# Side-chain substitutions in a nanobody against Kocuria ThsB

The target is the Thoeris protein ThsB from Kocuria, which contains a TIR-like domain, and the binder is a 115-residue nanobody. All structures and changes in binding here are computed, not measured.

Target sequence: MAPKTVFLAFAEQDELFRDLFTAQWARAGDQARFLDSPGDGTCPGEWKKDVRERIRACDGVIALVGGYTPDSAEALWQIRCAVDAGKPLLGLWVETGHRAKPMEMGPARCESWTWENIGDFINRL

Starting design: QLQLVESGGGLVQAGGSMRLSCAASRNIEDFIVGWHRQAPGKQRELVAKIWGDDTTYADSVKGRFTISRDNTKNTVYLQMNSLKVEDTAVYYCAALDTETRTAYWGQGTQVTVSS

Modelled complex:
């Protein structure tokens, strides 16, 4: 059975949280594969296009949400792509001190960063 | 609580070398530690990171920059060689406590590369 494909959306300032996420999930199982945005060698217009196409190909999107998210055009583009494509979208709080859901997420929920919440999301995909 | 203090920045000619230090107020051996930089008018970007023995670099600095650590001094270093004018930025140290998921940032140190 092919694993689900999940896109990780995050602000550049939160990249260390992305690294922690992928390492923790690798230890918990292999129910999903994670993708994220292309590297810094991609020009801005191509980057936006590539991100949109990657998200369209995914089964769902997890956004790592913290204090930098509302001011990160790249993070907000990733979130808008998920919403525009009608993808299942879950927010995960990276910190306890900055828990404001971006308006771009619409009705999608933000939840605590726990294996239970992440696993429940992936199982519904 | 964790305090991070960057040092070692300054003015250097293109082609030169410089070493930045990020001194932590306590042991950060188990933390993910990264050097970020922010040039005027640009967003902050990750330059290098170290987690245990694993190191990763942005493509723009591969082969020129080396991240390392000395756990006896609670210090992480960024050795920057073959510096270019485009490396001019404020460099920030960030450390992520993997158990509490708490991120700490230093105040930054200015690196200016003149032609």
């Amino acid at each position: 059975m092919a694993p689900k494909t999940v896109f990780l959306a995050f602000a550049e300032q939160d990249e260390l949280f992305r690294d922690l996420f992928t390492a923790q999930w690798a230890r918990a199982g292999d129910q999903a594969r994670f993708l994220d945005s292309p590297g810094d060698g991609t020009c801005p217009g191509e980057w936006k296009k590539d991100v949109r196409e990657r998200i369209r190909a995914c089964d769902g999107v997890i956004a790592l949400v913290g204090g930098y998210t509302p001011d990160s055009a790249e993070a907000l583009w990733q979130i808008r792509c998920a919403v525009d494509a009608g993808k299942p979208l879950l927010g995960l709080w990276v910190e306890t001190g900055h828990r404001a859901k971006p308006m771009e997420m619409g009705p999608a929920r933000c939840e605590s960063w726990t294996w239970e919440n992440i696993g429940d999301f992936i199982n519904r995909l | 609580q964790l305090q991070l203090v960057e040092s070692g920045g300054g003015l250097v000619q293109a082609g030169g070398s410089m070493r930045l230090s990020c001194a932590a107020s306590r042991n950060i051996e188990d933390f993910i530690v990264g050097w970020h930089r922010q040039a005027p008018g640009k967003q902050r970007e990750l330059v290098a990171k170290i987690w245990g023995d694993d190191t990763t670099y942005a493509d723009s600095v591969k082969g020129r920059f080396t991240i390392s650590r000395d756990n006896t001094k609670n210090t992480v270093y960024l050795q920057m060689n073959s510096l270019k004018v485009e490396d001019t930025a404020v460099y920030y140290c960030a450390a992520l406590d993997t158990e509490t998921r708490t991120a700490y940032w230093g105040q930054g140190t200015q690196v200016t590369v003149s032609s």

Numbering runs sequentially along each chain, without an antibody scheme. The starting design sits against a target helix with a hydrophobic patch of Leu16, Phe17 and Leu20. The binder covers it from all three binding loops, using Ile32 in CDR1, Trp51 in CDR2, and Leu96, Thr98, Arg101 and Ala103 in CDR3. Beside the patch, binder Lys49 in CDR2 pairs with target Glu15 and Asp19. Each variant is built on and compared with the baseline, the best design so far.

1. Binder Leu96 to Phe and Arg101 to Trp change CDR3. Leu96 rests on target Leu16, Phe17 and Leu20, and Arg101 on target Leu20 and Trp113. Against ThsB, the pair is predicted to be strongly unfavorable. No reliable bound arrangement emerges, so contacts cannot explain the loss, though the rings may be too bulky.

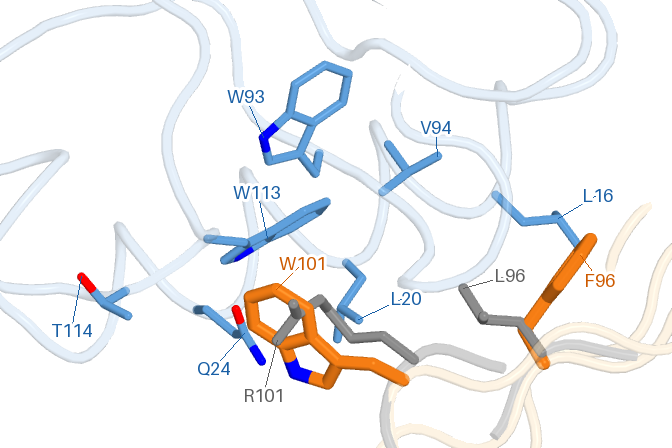
Binder Leu96 to Phe and Arg101 to Trp are overlaid on the baseline pose, with old side chains gray, new ones orange, and target residues, including Leu16, Leu20 and Trp113, blue. In every panel, a dashed line is a polar contact in that particular model; the discussion ignores those that don't recur across predictions.

2. Binder Lys49 to Asn replaces a residue that forms salt bridges with target Glu15 and Asp19 and lies against Leu16. The Asn49 variant loses much of its predicted affinity. Its position on the target is uncertain. Short, neutral asparagine probably cannot stand in for a positive charge that reaches these carboxylates.

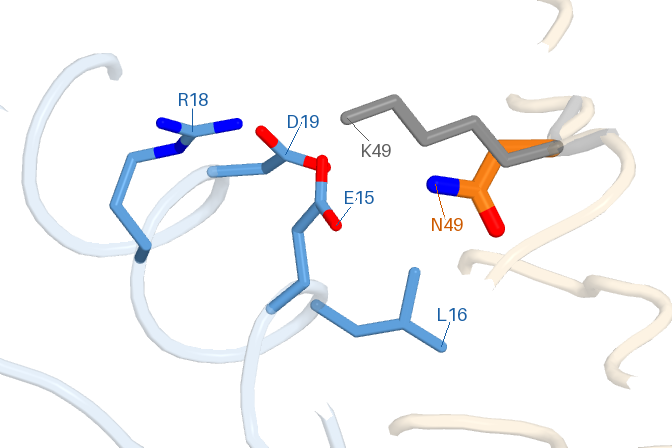
Binder Lys49 to Asn is overlaid on the baseline pose near target Glu15 and Asp19.

3. Binder Lys49 to His alters the same salt-bridging residue, while Thr98 to Ile alters a neighbor of target Leu20. This binder is expected to bind far more weakly than the baseline. It cannot be placed with confidence. Histidine is mostly uncharged at neutral pH, a plausible cause, but neither substitution is isolated.

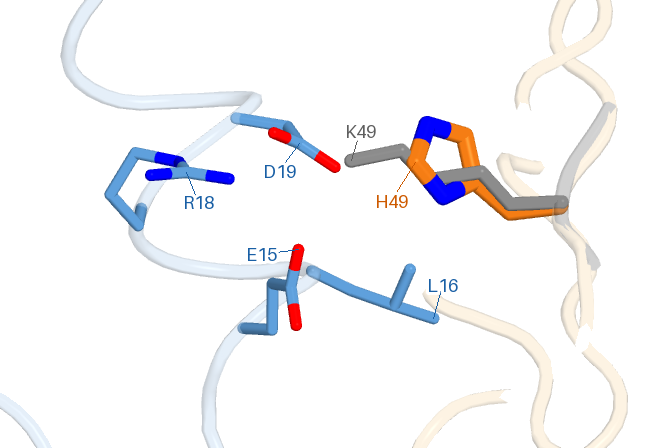
Binder Lys49 to His is overlaid on the baseline pose near target Glu15 and Asp19.

4. Binder Lys49 to Arg and Arg101 to Trp replace the partner of target Glu15 and Asp19 and that of target Leu20 and Trp113. The prediction against ThsB is strongly unfavorable. No dependable pose results. Arginine preserves the charge at position 49, so its broader tip, the tryptophan, or both could be responsible.

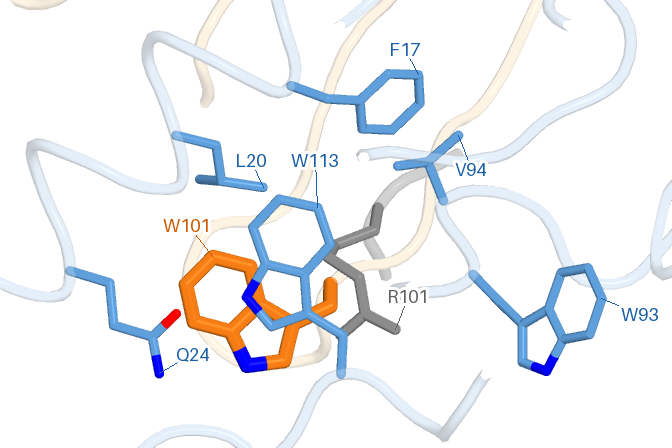
Binder Arg101 to Trp is shown with target Phe17, Leu20 and Trp113.

5. Binder Leu96 to Phe now comes alone, over target Leu16, Phe17 and Leu20. The Phe96 variant loses a great deal of computed affinity. Its binding geometry is unresolved, but a rigid ring probably crowds a space that leucine fills. This substitution could account for variant 1, leaving the effect of Trp101 unknown.

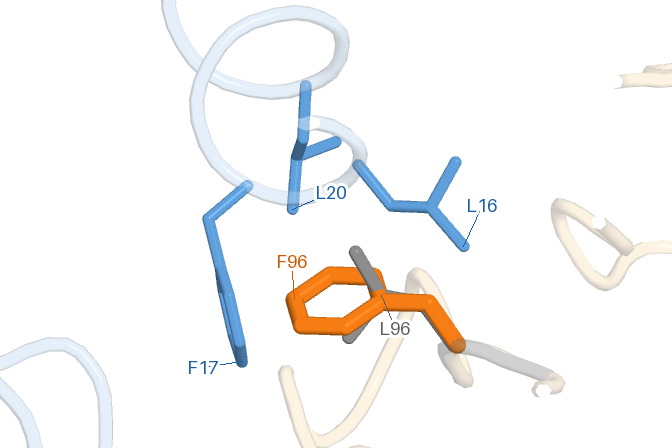
Binder Leu96 to Phe is overlaid on the baseline pose near target Leu16, Phe17 and Leu20.

6. Binder Ala94 to Thr and Ala103 to Arg enlarge two CDR3 residues. Ala94 grazes target Leu16, and Ala103 rests on target Phe17. This binder is predicted to bind far more strongly than the baseline, and both substitutions carry forward. Thr94 still only grazes Leu16. Arg103 forms salt bridges with target Asp14 and Glu95, hydrogen-bonds to the Gln13 backbone, and lies against Phe17 and Tyr68. Elsewhere, binder Leu46 gains a backbone hydrogen bond to target Glu12. Arginine likely contributes most, its long chain carrying a charge past the hydrophobic patch to acidic loops, although neither substitution is tested alone.

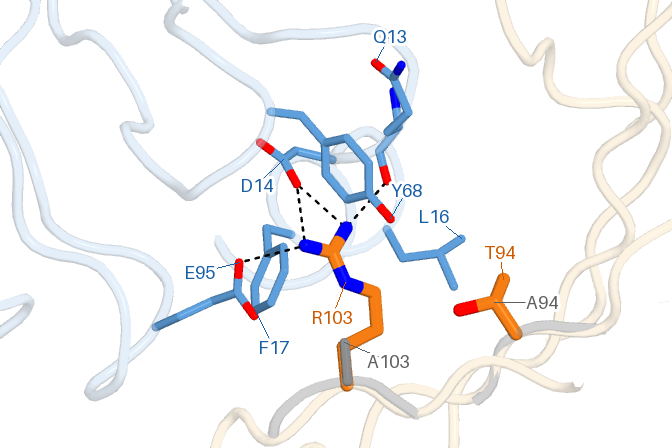
Binder Ala94 to Thr and Ala103 to Arg are shown with target Asp14, Leu16, Phe17 and Glu95.

7. Binder Ile32 to Asn and Lys49 to Asn replace the cover over target Leu16 and Leu20 and the partner of target Glu15 and Asp19. For this target, the pair is computed to be highly unfavorable. No trustworthy complex emerges. Asn49 was already damaging alone, so any added cost of a polar residue at 32 is hidden.

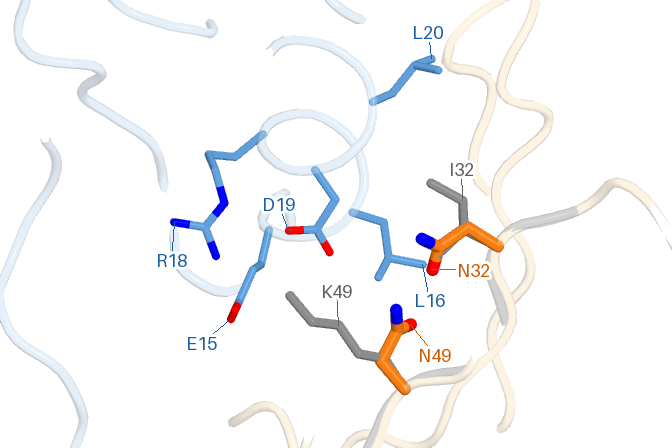
Binder Ile32 to Asn and Lys49 to Asn are overlaid on the baseline pose near target Glu15, Leu16, Asp19 and Leu20.

8. Binder Arg101 to Leu changes the neighbor of target Leu20 and Trp113, and Arg103 to Ile the partner of target Asp14 and Glu95. The variant loses much of its modelled affinity. Leu101 retains the old contacts, whereas Ile103 merely brushes target Leu16. The vanished salt bridges and hydrogen bond at 103 are the likelier cause.

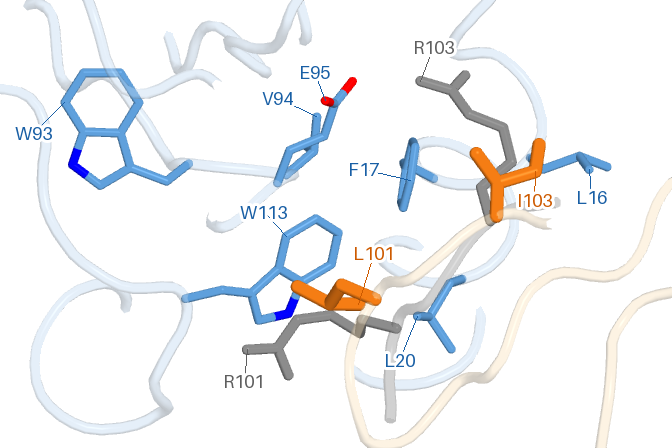
Binder Arg101 to Leu and Arg103 to Ile are shown with target Leu16, Leu20, Glu95 and Trp113.

9. Binder Ile32 to Leu shifts a branch point over target Leu16 and Leu20, while Arg103 to Val replaces the link to target Asp14 and Glu95. Predicted binding is far weaker than the baseline's. The pose is undetermined. Valine cannot form salt bridges, which may be explanation enough, so Leu32 cannot be judged separately.

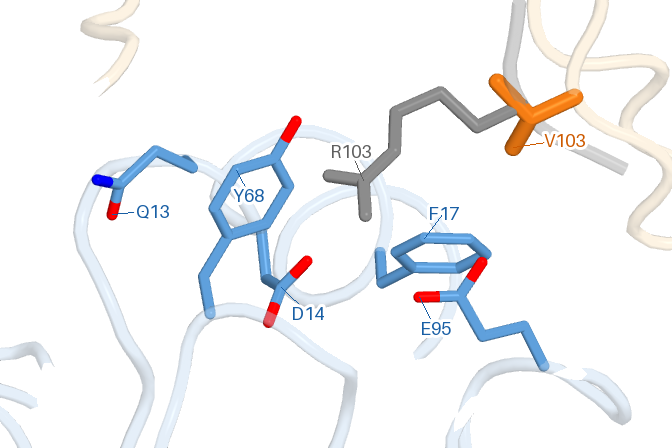
Binder Arg103 to Val is shown with target Asp14, Phe17 and Glu95.

10. Binder Leu96 to Ile reshapes the residue on target Leu16, Phe17 and Leu20, and Arg103 to Tyr replaces the one reaching Asp14 and Glu95. Against ThsB, the combination is predicted to be very unfavorable. There is no credible pose to inspect. Lost charge at 103 and altered branching at 96 could each contribute.

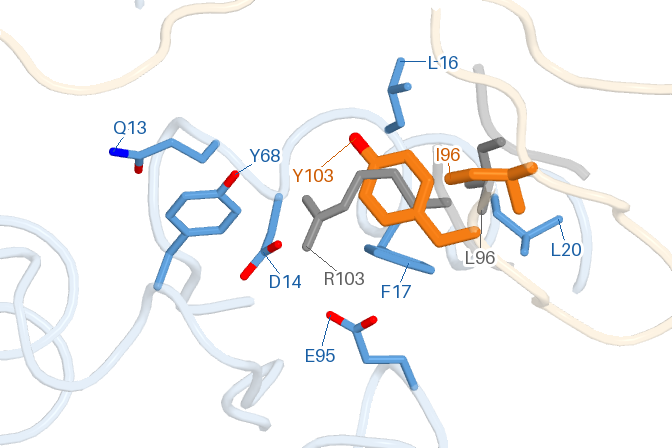
Binder Leu96 to Ile and Arg103 to Tyr are shown with target Asp14, Phe17, Leu20 and Glu95.

11. Binder Gly34 to Tyr adds a side chain in CDR1 where glycine only skims target Leu16. The Tyr34 variant suffers a large loss of predicted affinity. Tyrosine presses on target Glu15 and Leu16 and hydrogen-bonds to Asp19 and the Leu16 backbone, but binder Ile32 loses contact with target Leu16 and Leu20. The ring appears to make its contacts at the expense of more valuable packing.

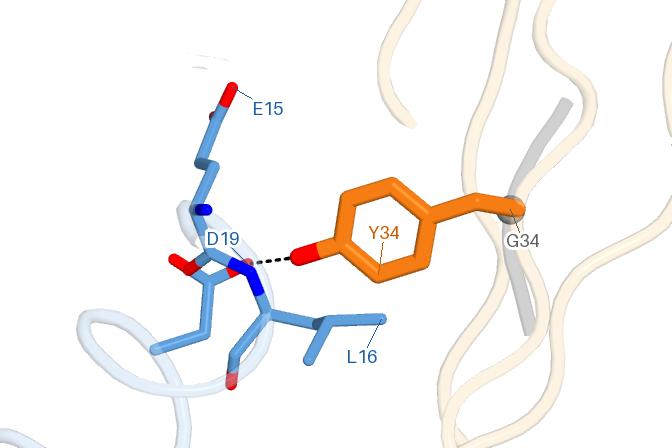
Binder Gly34 to Tyr is shown with target Glu15, Leu16 and Asp19.

12. Binder Thr98 to Val exchanges a hydroxyl for a methyl group beside target Leu20. This binder is expected to bind about as strongly as the baseline, which keeps Thr98. The similarly shaped valine also rests on Leu20, suggesting that the hydroxyl matters little.

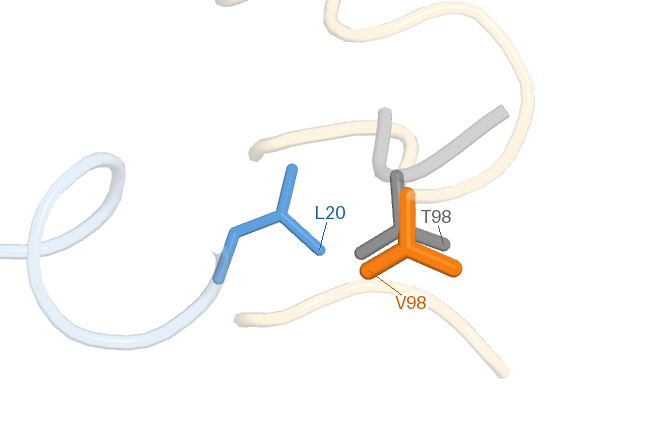
Binder Thr98 to Val is shown with target Leu20.

13. Binder Arg101 to Ile replaces a charged residue lying on target Leu20 and Trp113. Against ThsB, the substitution is predicted to be favorable, and it joins the baseline. Ile101 keeps those contacts and adds target Phe17. Binder Arg44 gains a backbone hydrogen bond to target Gln13, while some contact with target Tyr68 is lost. Arginine had no salt bridge here, so a nonpolar side chain probably suits the surface better. In variant 8, losing Arg103 may have masked a similar benefit from leucine.

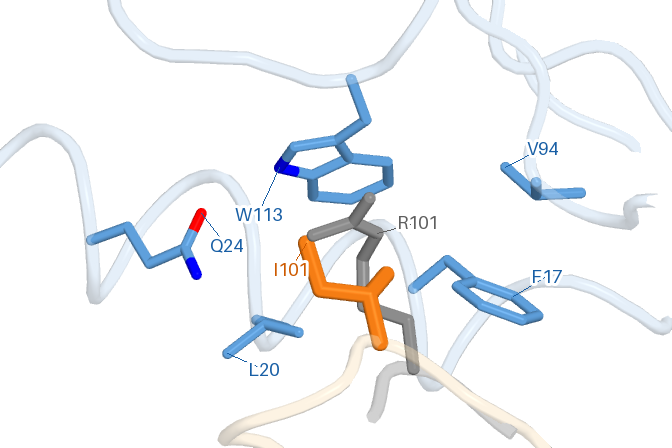
Binder Arg101 to Ile is shown with target Phe17, Leu20 and Trp113.

14. Binder Ile32 to Tyr and Thr98 to Ile enlarge two neighbors of target Leu20, the first also touching Leu16. The variant's computed affinity falls sharply. Both positions keep their contacts and Tyr32 adds target Asp19, but binder Trp51 comes away from target Asp19, Leu20 and Ala23. Tyrosine may displace the tryptophan, though a cost from Ile98 is not excluded.

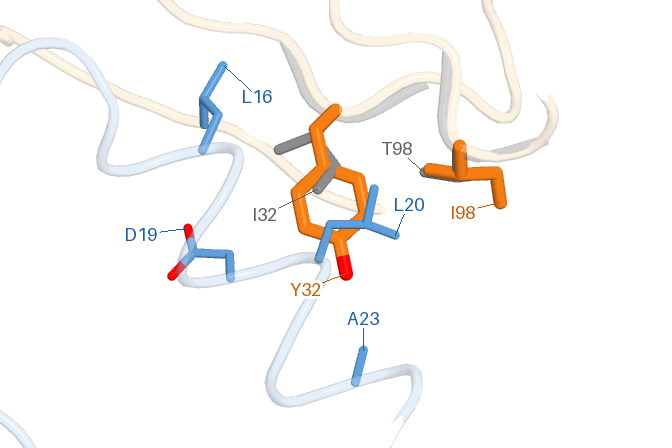
Binder Ile32 to Tyr and Thr98 to Ile are shown with target Leu16, Asp19, Leu20 and Ala23.

15. Binder Val33 to Pro changes a CDR1 residue in marginal contact with target Leu16. This binder is predicted to bind much more weakly than the baseline. No reliable placement is found, so contacts offer no explanation. Proline restricts the backbone and lacks an amide hydrogen, which may distort the segment carrying Ile32.

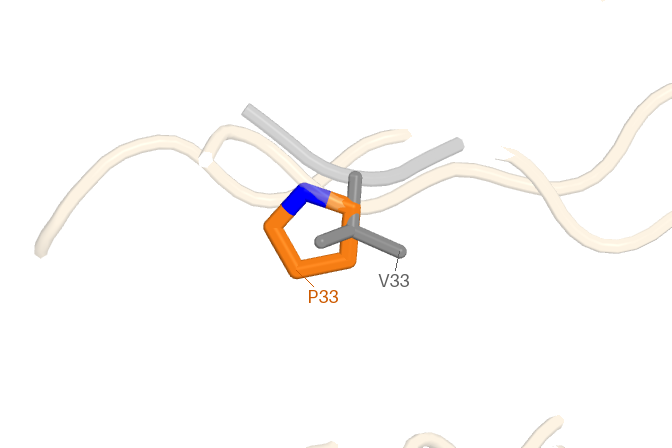
Binder Val33 to Pro is overlaid on the baseline pose, with no target residue near enough to draw.

16. Binder Val33 to Trp alters that same marginal contact, and Lys49 to Tyr replaces the partner of target Glu15 and Asp19. The computed effect against ThsB is strongly unfavorable. Trp33 makes no consistent target contact. Tyr49 touches target Leu16 and hydrogen-bonds to Asp19, probably a poor exchange for salt bridges, although the tryptophan might also disturb CDR1.

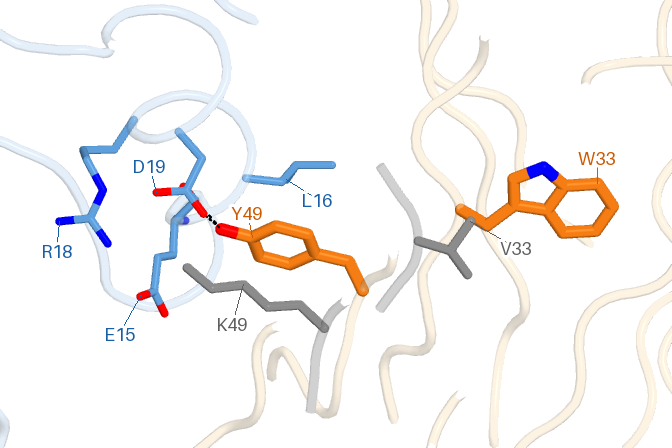
Binder Val33 to Trp and Lys49 to Tyr are shown with target Glu15, Leu16 and Asp19.

17. Binder Gly34 to Ser adds a small side chain where glycine scarcely meets target Leu16. The Ser34 variant loses much of its predicted affinity. Serine sits against Leu16, while binder framework residues Gln43 and Arg44 lose hydrogen bonds to target Asp71 and Gln13, respectively. Together with variant 11, this suggests that even a small side chain here shifts how the binder sits.

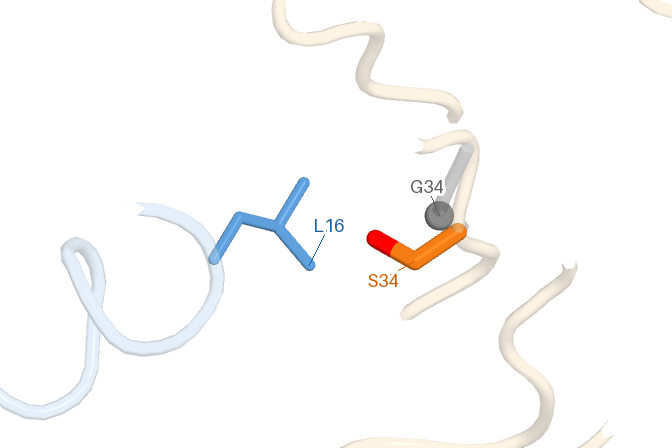
Binder Gly34 to Ser is shown with target Leu16.

18. Binder Ile32 to Val trims one carbon from a residue covering target Leu16 and Leu20. This binder is expected to bind more weakly than the baseline. Valine still meets Leu16 but no longer Leu20, and binder Leu46 loses its backbone hydrogen bond to target Glu12. Isoleucine's extra length seems necessary to span the leucines.

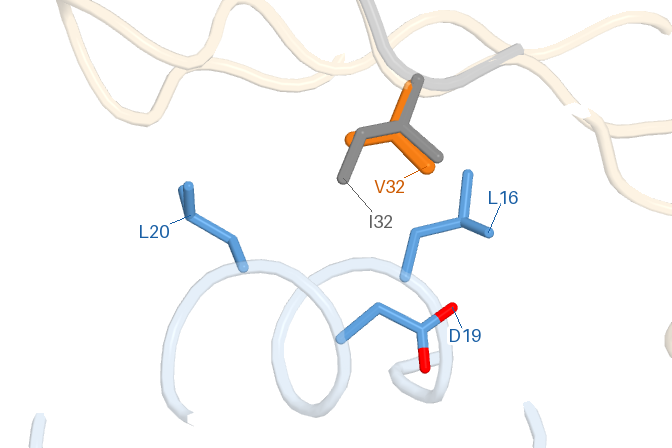
Binder Ile32 to Val is shown with target Leu16, Asp19 and Leu20.

The best design is variant 13, carrying Ala94 to Thr, Arg101 to Ile and Ala103 to Arg. Its interface is modelled with confidence, and it is predicted to bind far better than the starting design.

Final sequence: QLQLVESGGGLVQAGGSMRLSCAASRNIEDFIVGWHRQAPGKQRELVAKIWGDDTTYADSVKGRFTISRDNTKNTVYLQMNSLKVEDTAVYYCTALDTETITRYWGQGTQVTVSS

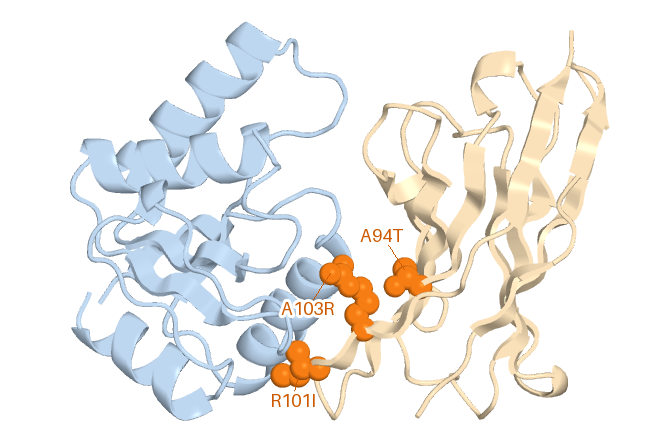
The final complex shows the target in pale blue and the binder in pale orange, with side chains that differ from the start as orange spheres.

For this target, the predictions favor closely fitted aliphatic side chains over its Leu16, Phe17 and Leu20. Binder Ile32, Leu96 and Ile101 supply them, with Trp51 alongside and Ile101 also reaching target Trp113. Position 98 accepts threonine or valine. Positive charge is favored where it has acidic partners: binder Lys49 with target Glu15 and Asp19, and binder Arg103 with target Asp14 and Glu95.

The predictions argue against neutral residues at binder positions 49 and 103, though the evidence at 103 comes from paired substitutions. They also disfavor phenylalanine at 96, a shorter side chain at 32, proline at 33 and a side chain in place of Gly34. Added bulk deserves particular caution, because a new contact can come at the cost of the packing around it.